The target is CTP synthetase from Halobacteria: MSEESQPTRAIVAGPDADGLGEALENEGVDVTRLDGVISRPQLEEAGIVDADLYVLTDVGQATTIPIVCDLTDEIRTVVYTEDSIPEFVKAQLDIAVDPKLLTPAIVAEELLG

The starting antibody Fv, with its heavy chain (HC) and light chain (LC) each numbered sequentially: VH: QVQLQESGPGLVKPSETLSLTCTVSGFSVSDYLLHWVRQAPGKGLEWLGVIDRSLDTHYNTPFTSRLTISVDTSKNQFSLKLSSVTAADTAVYYCAREELLALGHWGQGTLVTVSS VL: EIVLTQSPDFQSVTPKEKVTITCRASQSVYKNLHWYQQKPDQSPKLLIKHAKTLHSGIPSRFSGSGSGTDFTLTINSLEAEDAATYYCQQSDGYPWTFGQGTKLEIK

The predicted pose of the binder on its target:
Amino acid sequence: MSEESQPTRAIVAGPDADGLGEALENEGVDVTRLDGVISRPQLEEAGIVDADLYVLTDVGQATTIPIVCDLTDEIRTVVYTEDSIPEFVKAQLDIAVDPKLLTPAIVAEELLG
Amino acid sequence: QVQLQESGPGLVKPSETLSLTCTVSGFSVSDYLLHWVRQAPGKGLEWLGVIDRSLDTHYNTPFTSRLTISVDTSKNQFSLKLSSVTAADTAVYYCAREELLALGHWGQGTLVTVSS
Amino acid sequence: EIVLTQSPDFQSVTPKEKVTITCRASQSVYKNLHWYQQKPDQSPKLLIKHAKTLHSGIPSRFSGSGSGTDFTLTINSLEAEDAATYYCQQSDGYPWTFGQGTKLEIK
Repeated sequence: MSEESQPTRAIVAGPDADGLGEALENEGVDVTRLDGVISRPQLEEAGIVDADLYVLTDVGQATTIPIVCDLTDEIRTVVYTEDSIPEFVKAQLDIAVDPKLLTPAIVAEELLG
Repeated sequence: QVQLQESGPGLVKPSETLSLTCTVSGFSVSDYLLHWVRQAPGKGLEWLGVIDRSLDTHYNTPFTSRLTISVDTSKNQFSLKLSSVTAADTAVYYCAREELLALGHWGQGTLVTVSS
Repeated sequence: EIVLTQSPDFQSVTPKEKVTITCRASQSVYKNLHWYQQKPDQSPKLLIKHAKTLHSGIPSRFSGSGSGTDFTLTINSLEAEDAATYYCQQSDGYPWTFGQGTKLEIK
């Protein structure tokens, strides 16, 4: 008696230079990637409303956090960066992680736990 | 299997140093931060401190002069020393693993009684 | 130091009812607030992390909400096994701090 569960769905924004998106894929997460300047329509087309995780890897795209929070209140927002995080992002995000402190493999495992 | 186990003497005399070791398995102390938390009998939880990845220590304010937290990666161990103890230091002492800023795995705790 | 104040300190509750426990922080902790359950003679167990995220293996009758300074733990249909002491804890700044605890008993 087993039911097929849907895989965790994540949207990963930015270059993913430290490899968190790849680590999520290795854990079985369905990852959609967005790069460059990211707009509200691109987030909607990527399926943000139905996603479980939004992962921001480029602080230059920090304004996507308020947009994501306006589109859905069911998502976990994660920033994975060494850079200083703007105050408006800290007020709205769920988790901030510095790659120098936690490897992407460990972060991916803990996000899914 | 992630496991943490506190060990040390259950009885310590006043003015002496309380020494505890947290032995872990299923992970490396080099990959995760471990914290010490204590609970006096019938009381709430009290955070004691952590040693971060840069080997900087962060101690709860009342303990800054008496507390030493250290890590031994070769033995996969995490340790606590608390000097100049009094009866007020009688408590169950826990080690716990930090998982994205939350304490997701805890040891079983070890009771330390400070008594003459 | 960030002070966390829980309410109530103690509550006697009937099975199947909804229970609400609050935690108020002396300054914003954003979403860096976590909830723990501790049964007598046991270690604390993580229930809710980052204000609202259910920890793996925790029953869905538990939920969390809030951000900033005001947080709520909810048990939607209390079971006898939920008799325990509940603590909130902030990780926004060192020293990390716990609330004073809320003890739930079953009528």

All structures and effects on binding described here are computed, not measured.

## Round 1: HC 53, LC 50 and 53

Tryptophan in place of both HC Arg53 and LC His50, with alanine in place of LC Thr53, is predicted to diminish binding sharply. In the starting design, our initial reference, HC Arg53 lies against target Leu101 and hydrogen-bonds to its backbone, LC His50 rests on target Ile95, and LC Thr53 grazes target Arg76. Two bulky indoles may not fit, but the variant cannot be placed reliably.

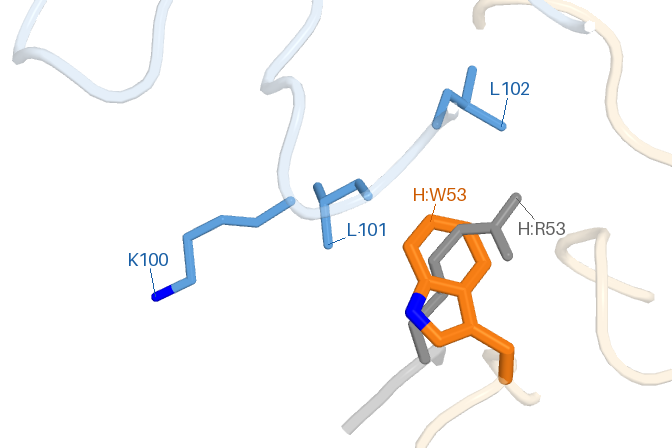
Tryptophan (orange) in place of HC Arg53 (gray), overlaid on the reference pose beside target Lys100, Leu101 and Leu102 (blue). In every panel, a dashed line is a polar contact in that particular model; the text counts only contacts that most of the models share.

## Round 2: HC 53 and 100, LC 31

Alanine in place of HC Arg53, glycine in place of HC Leu100 and arginine in place of LC Lys31 bring a large predicted loss. In the reference, HC Leu100 contacts target Glu110 and Leu111, and LC Lys31 pairs with target Asp94. Stripping away two HC side chains plausibly removes support, though no dependable structure emerges.

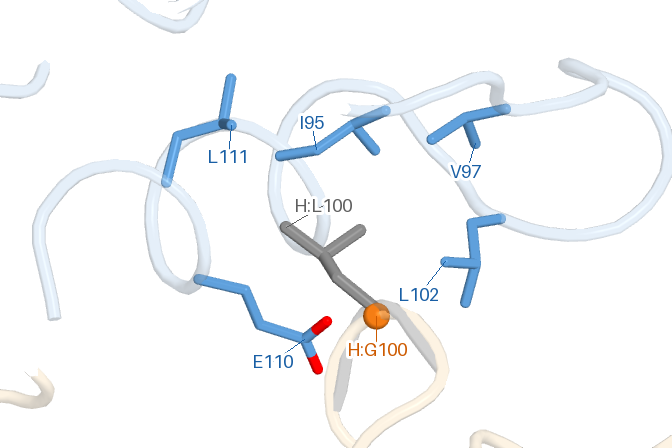
Glycine in place of HC Leu100, overlaid on the reference pose near target Glu110 and Leu111.

## Round 3: LC 30

Serine in place of LC Tyr30 is predicted to diminish binding greatly. Tyrosine hydrogen-bonds to target Glu87 and lies across Glu87, Lys90 and Ala91, whereas serine reaches only Lys90. A hydroxyl alone seems insufficient: the ring probably both covers this target helix and positions the hydrogen bond.

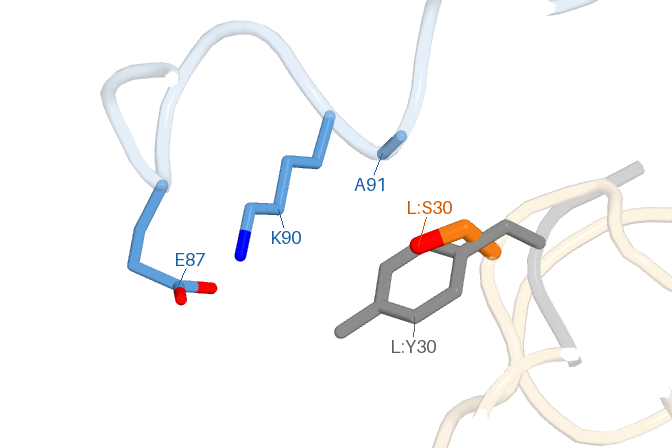
Serine in place of LC Tyr30, beside target Glu87, Lys90 and Ala91.

## Round 4: LC 31

Arginine in place of LC Lys31 is predicted to boost binding, and this design becomes the reference. Arginine keeps the salt bridge and packing with target Asp94, while also contacting target Gln92 and hydrogen-bonding to its backbone. Its broad guanidinium group apparently serves both partners at once. This points to the HC substitutions as the trouble in round 2.

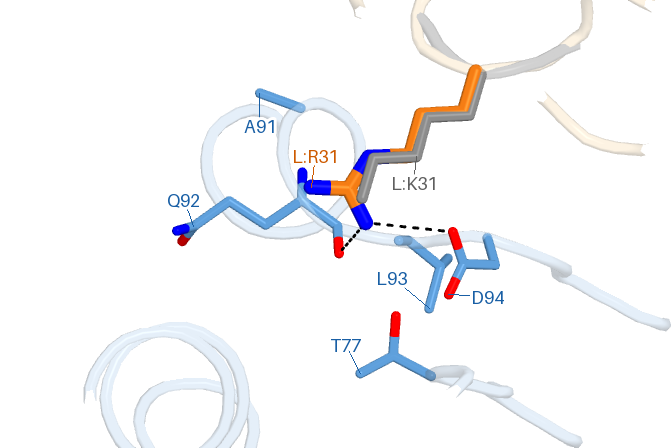
Arginine in place of LC Lys31, with target Gln92 and Asp94.

## Round 5: LC 31 and 52

Lysine in place of LC Arg31 and asparagine in place of LC Lys52 give a predicted loss. Lysine at 31 still pairs with target Asp94 but releases Gln92. The shorter, neutral asparagine gives up a salt bridge to target Asp94 and a hydrogen bond to the Ile75 backbone, and LC Lys49 loses its bond to the backbone of target Gly113. Undoing round 4 is itself unfavorable, so asparagine's share is uncertain.

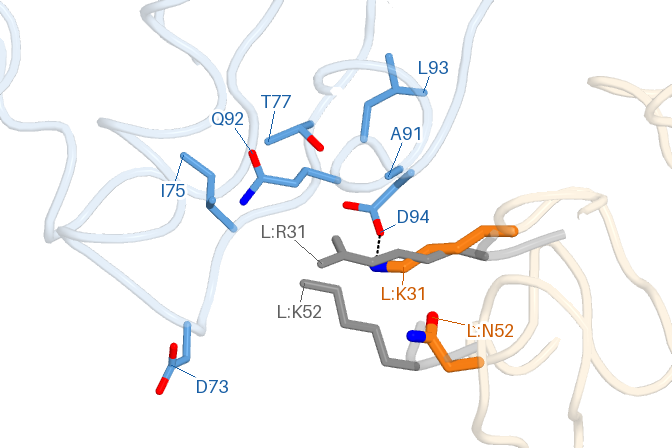
Lysine in place of LC Arg31 and asparagine in place of LC Lys52, near target Ile75, Gln92 and Asp94.

## Round 6: HC 97 and 100, LC 53

With glutamate in place of HC Arg97, isoleucine in place of HC Leu100 and valine in place of LC Thr53, the predicted loss is large. In the reference, HC Arg97 forms a salt bridge with target Glu110, HC Leu100 nestles among target Ile95, Glu110 and Leu111, and LC Thr53 meets target Arg76. Repulsion between glutamates is a plausible cause, but there is no trustworthy model to check.

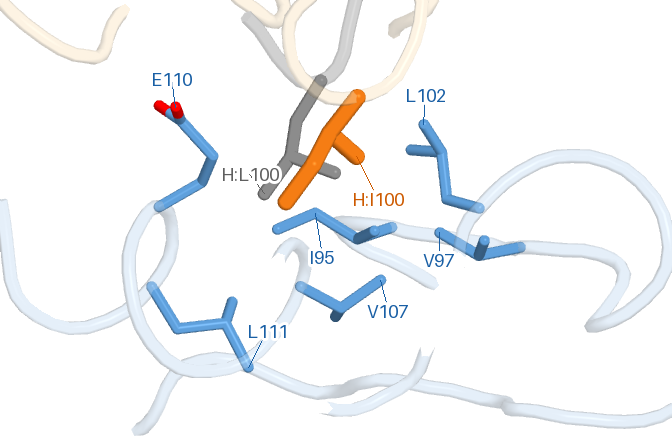
Isoleucine in place of HC Leu100, among target Ile95, Glu110 and Leu111.

## Round 7: HC 32 and 97, LC 50

Arginine in place of HC Tyr32, tyrosine in place of HC Arg97 and methionine in place of LC His50 are predicted to diminish binding severely. They remove the ring lying on target Ile106 and Glu110, the existing salt bridge to Glu110, and the ring against Ile95. Any of these could matter, and the variant's position is unresolved.

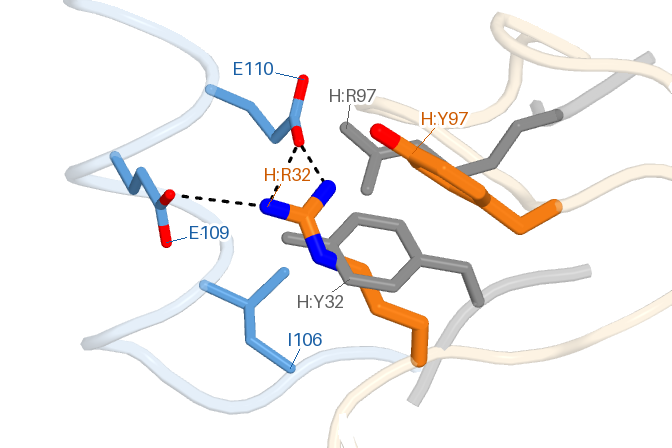
Arginine in place of HC Tyr32 and tyrosine in place of HC Arg97, near target Ile106, Glu109 and Glu110.

## Round 8: HC 53 and 97, LC 50

Valine in place of HC Arg53, lysine in place of HC Arg97 and methionine in place of LC His50 produce a large predicted loss. No convincing complex results. Lysine retains the charge that suits target Glu110, but valine's side chain cannot hydrogen-bond to target Leu101, and methionine may fit target Ile95 differently.

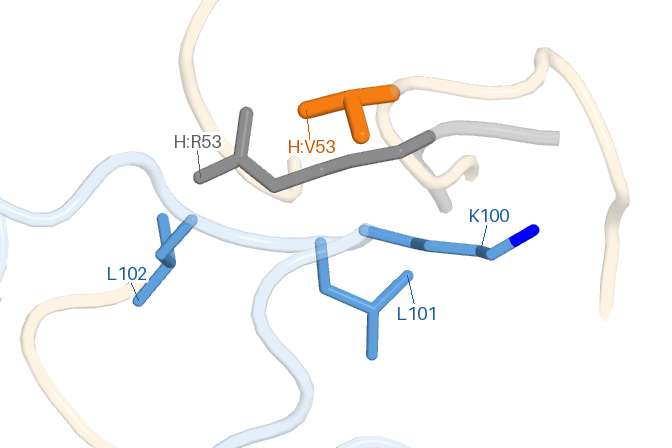
Valine in place of HC Arg53, beside target Lys100, Leu101 and Leu102.

## Round 9: LC 31 and 95

Lysine in place of LC Arg31, together with serine in place of LC Pro95, is predicted to diminish binding steeply and leaves no reliable pose. Lysine alone would simply restore the starting design, which docks without the bond to target Gln92, so serine is implicated. Contacts do not explain this, since LC Pro95 makes no lasting ones; its rigid ring may maintain the loop's shape.

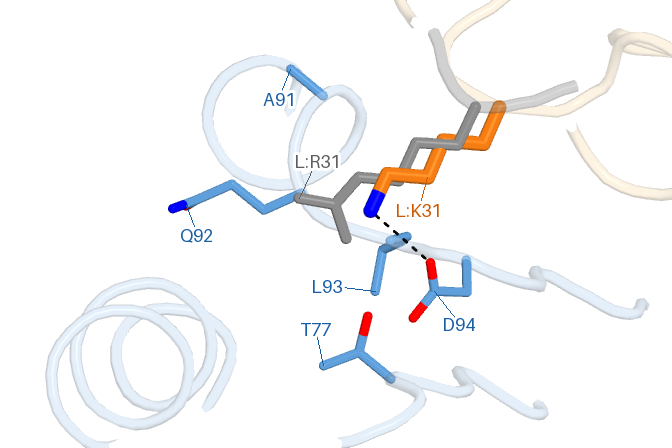
Lysine in place of LC Arg31, with target Gln92 and Asp94.

## Round 10: HC 53, LC 30 and 31

This round puts lysine in place of HC Arg53, tryptophan in place of LC Tyr30 and tyrosine in place of LC Arg31, for a large predicted loss. The original side chains hydrogen-bond to target Leu101, Glu87 and Gln92, respectively. Altering all those donors and removing a charge beside target Asp94 probably disrupts too much, although the new contacts cannot be established.

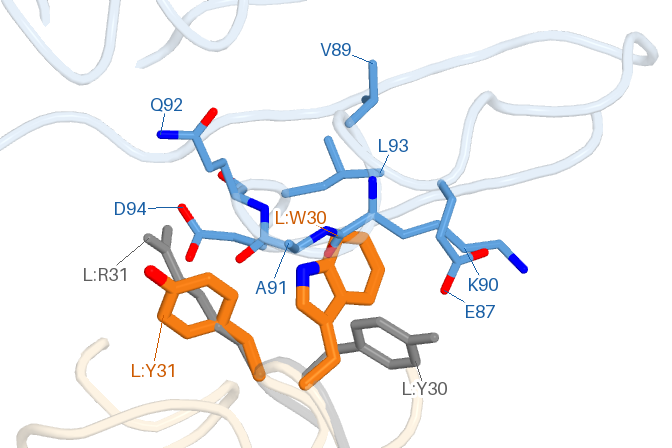
Tyrosine in place of LC Arg31 and tryptophan in place of LC Tyr30, overlaid on the reference pose near target Glu87, Gln92 and Asp94.

## Round 11: HC 53 and 100

Methionine in place of HC Arg53 and tyrosine in place of HC Leu100 are predicted to diminish binding greatly. Methionine cannot donate arginine's hydrogen bond to target Leu101, and tyrosine may crowd leucine's site by target Ile95 and Leu111. Without a credible pose, neither explanation can be singled out.

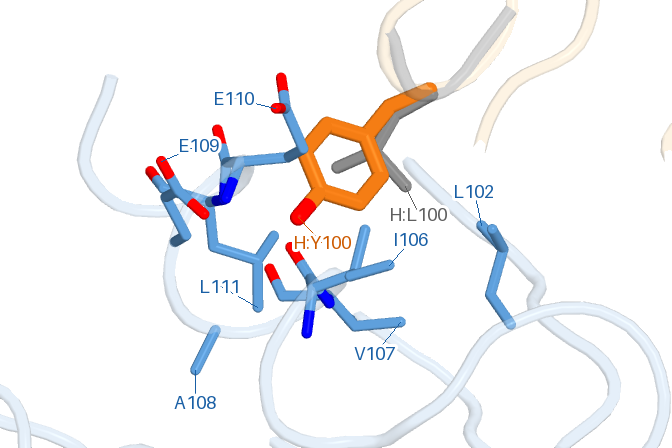
Tyrosine in place of HC Leu100, near target Val107, Glu110 and Leu111.

## Round 12: HC 99, LC 32

Glutamine in place of HC Glu99 and alanine in place of LC Asn32 yield a predicted gain, and both enter the reference. HC Glu99 holds a negative charge close to target Glu110. Glutamine keeps the packing, removes that repulsion and hydrogen-bonds to the Glu110 backbone, while the backbone of HC Leu100 gains a bond to the same residue. Alanine loses only a glancing contact with target Asp94. Glutamine seems the likelier contributor, though it is not introduced alone.

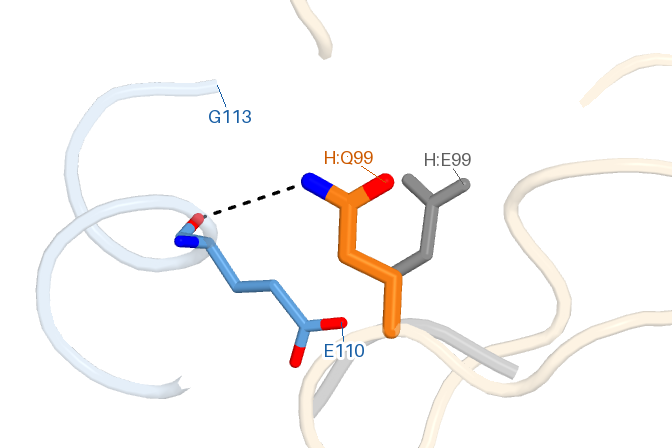
Glutamine in place of HC Glu99, with target Glu110 and Gly113.

## Round 13: HC 32 and 100, LC 50

Valine in place of HC Tyr32, with tyrosine in place of both HC Leu100 and LC His50, leads to a large predicted loss. Valine may fall short of target Ile106, while the tyrosines may be too large where leucine meets target Val107, Glu110 and Leu111 and histidine meets Ile95. The modelled complex is too uncertain to tell.

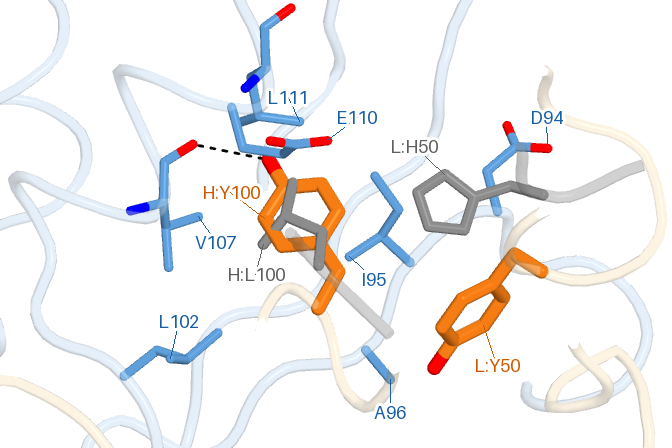
Tyrosine in place of both HC Leu100 and LC His50, near target Ile95, Val107 and Leu111.

## Round 14: HC 99

Leucine in place of HC Gln99 is predicted to diminish binding. Leucine still rests against target Glu110, but the hydrogen bonds to that residue from HC Gln99 and the HC Leu100 backbone both disappear. Neutrality alone therefore seems not to account for glutamine's value; its amide appears to matter too.

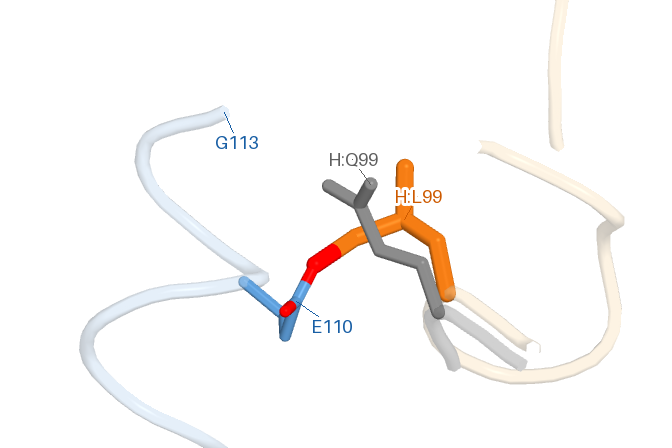
Leucine in place of HC Gln99, with target Glu110 and Gly113.

## Round 15: HC 54, 58 and 101

Aspartate in place of both HC Ser54 and HC His58, plus glycine in place of HC Leu101, is predicted to boost binding greatly, and all three are kept. None of the new residues contacts the target steadily, and of the old ones only HC Leu101 brushes it, at Ala96.

Elsewhere, HC Tyr32 gains contact with target Glu110, while HC Arg53 gains packing with target Leu102 and a hydrogen bond to the Lys100 backbone. A backbone bond between LC Ser56 and target Gly113 is lost. The effect may be indirect, through loops settling differently, and cannot be assigned to one substitution.

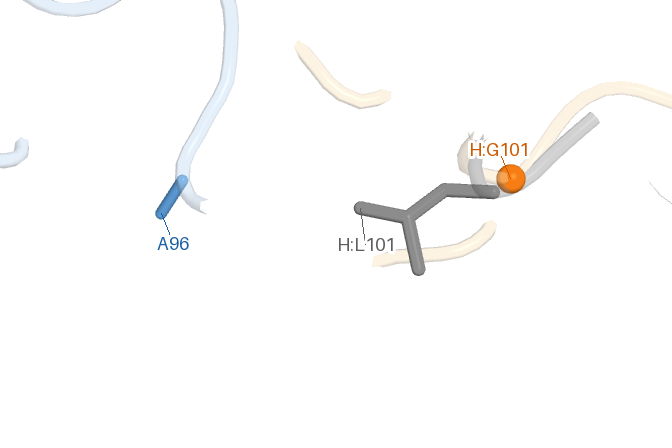
Glycine in place of HC Leu101, beside target Ala96.

## What the predictions favor

The best design is that of round 15, a large predicted gain over the start: VH: QVQLQESGPGLVKPSETLSLTCTVSGFSVSDYLLHWVRQAPGKGLEWLGVIDRDLDTDYNTPFTSRLTISVDTSKNQFSLKLSSVTAADTAVYYCAREQLGALGHWGQGTLVTVSS VL: EIVLTQSPDFQSVTPKEKVTITCRASQSVYRALHWYQQKPDQSPKLLIKHAKTLHSGIPSRFSGSGSGTDFTLTINSLEAEDAATYYCQQSDGYPWTFGQGTKLEIK

It carries HC Asp54, Asp58, Gln99 and Gly101 with LC Arg31 and Ala32, and its interface is modelled with confidence.

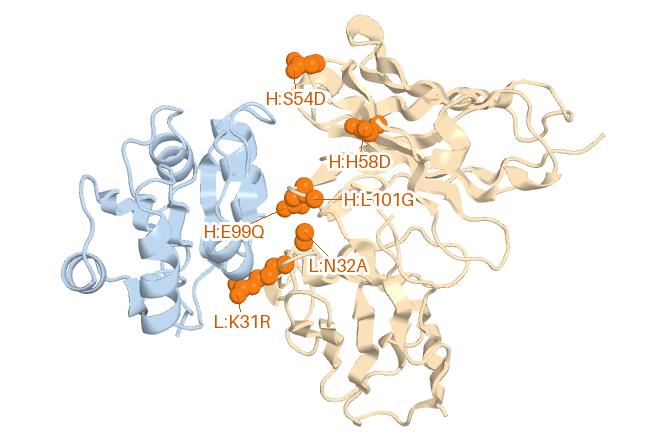
The final complex, with the target pale blue, the binder pale orange and side chains that differ from the start as orange spheres.

On the LC, the predictions favor a hydrogen-bonding aromatic at 30, where tyrosine covers target Glu87, Lys90 and Ala91, and arginine at 31 to join target Gln92 and Asp94. On the HC, they favor a neutral amide at 99, which in the final model bonds to the backbones of target Glu110 and Gly113. Single substitutions support these three preferences.

Evidence elsewhere comes from modelled contacts and combined substitutions. It favors keeping HC Arg53 for the backbone of target Lys100 and Leu101, HC Leu100 as an aliphatic contact for target Val97 and Leu111, and the rings of HC Tyr32 and LC His50 against target Ile106 and Ile95. Positive charges at LC 52 and HC 97 suit the target's acidic residues, and HC Asp54, Asp58 and Gly101 are best retained together.

The predictions argue against negative charge near target Glu110, a small residue at LC 30, serine in place of LC Pro95, and replacing several established contact residues at once.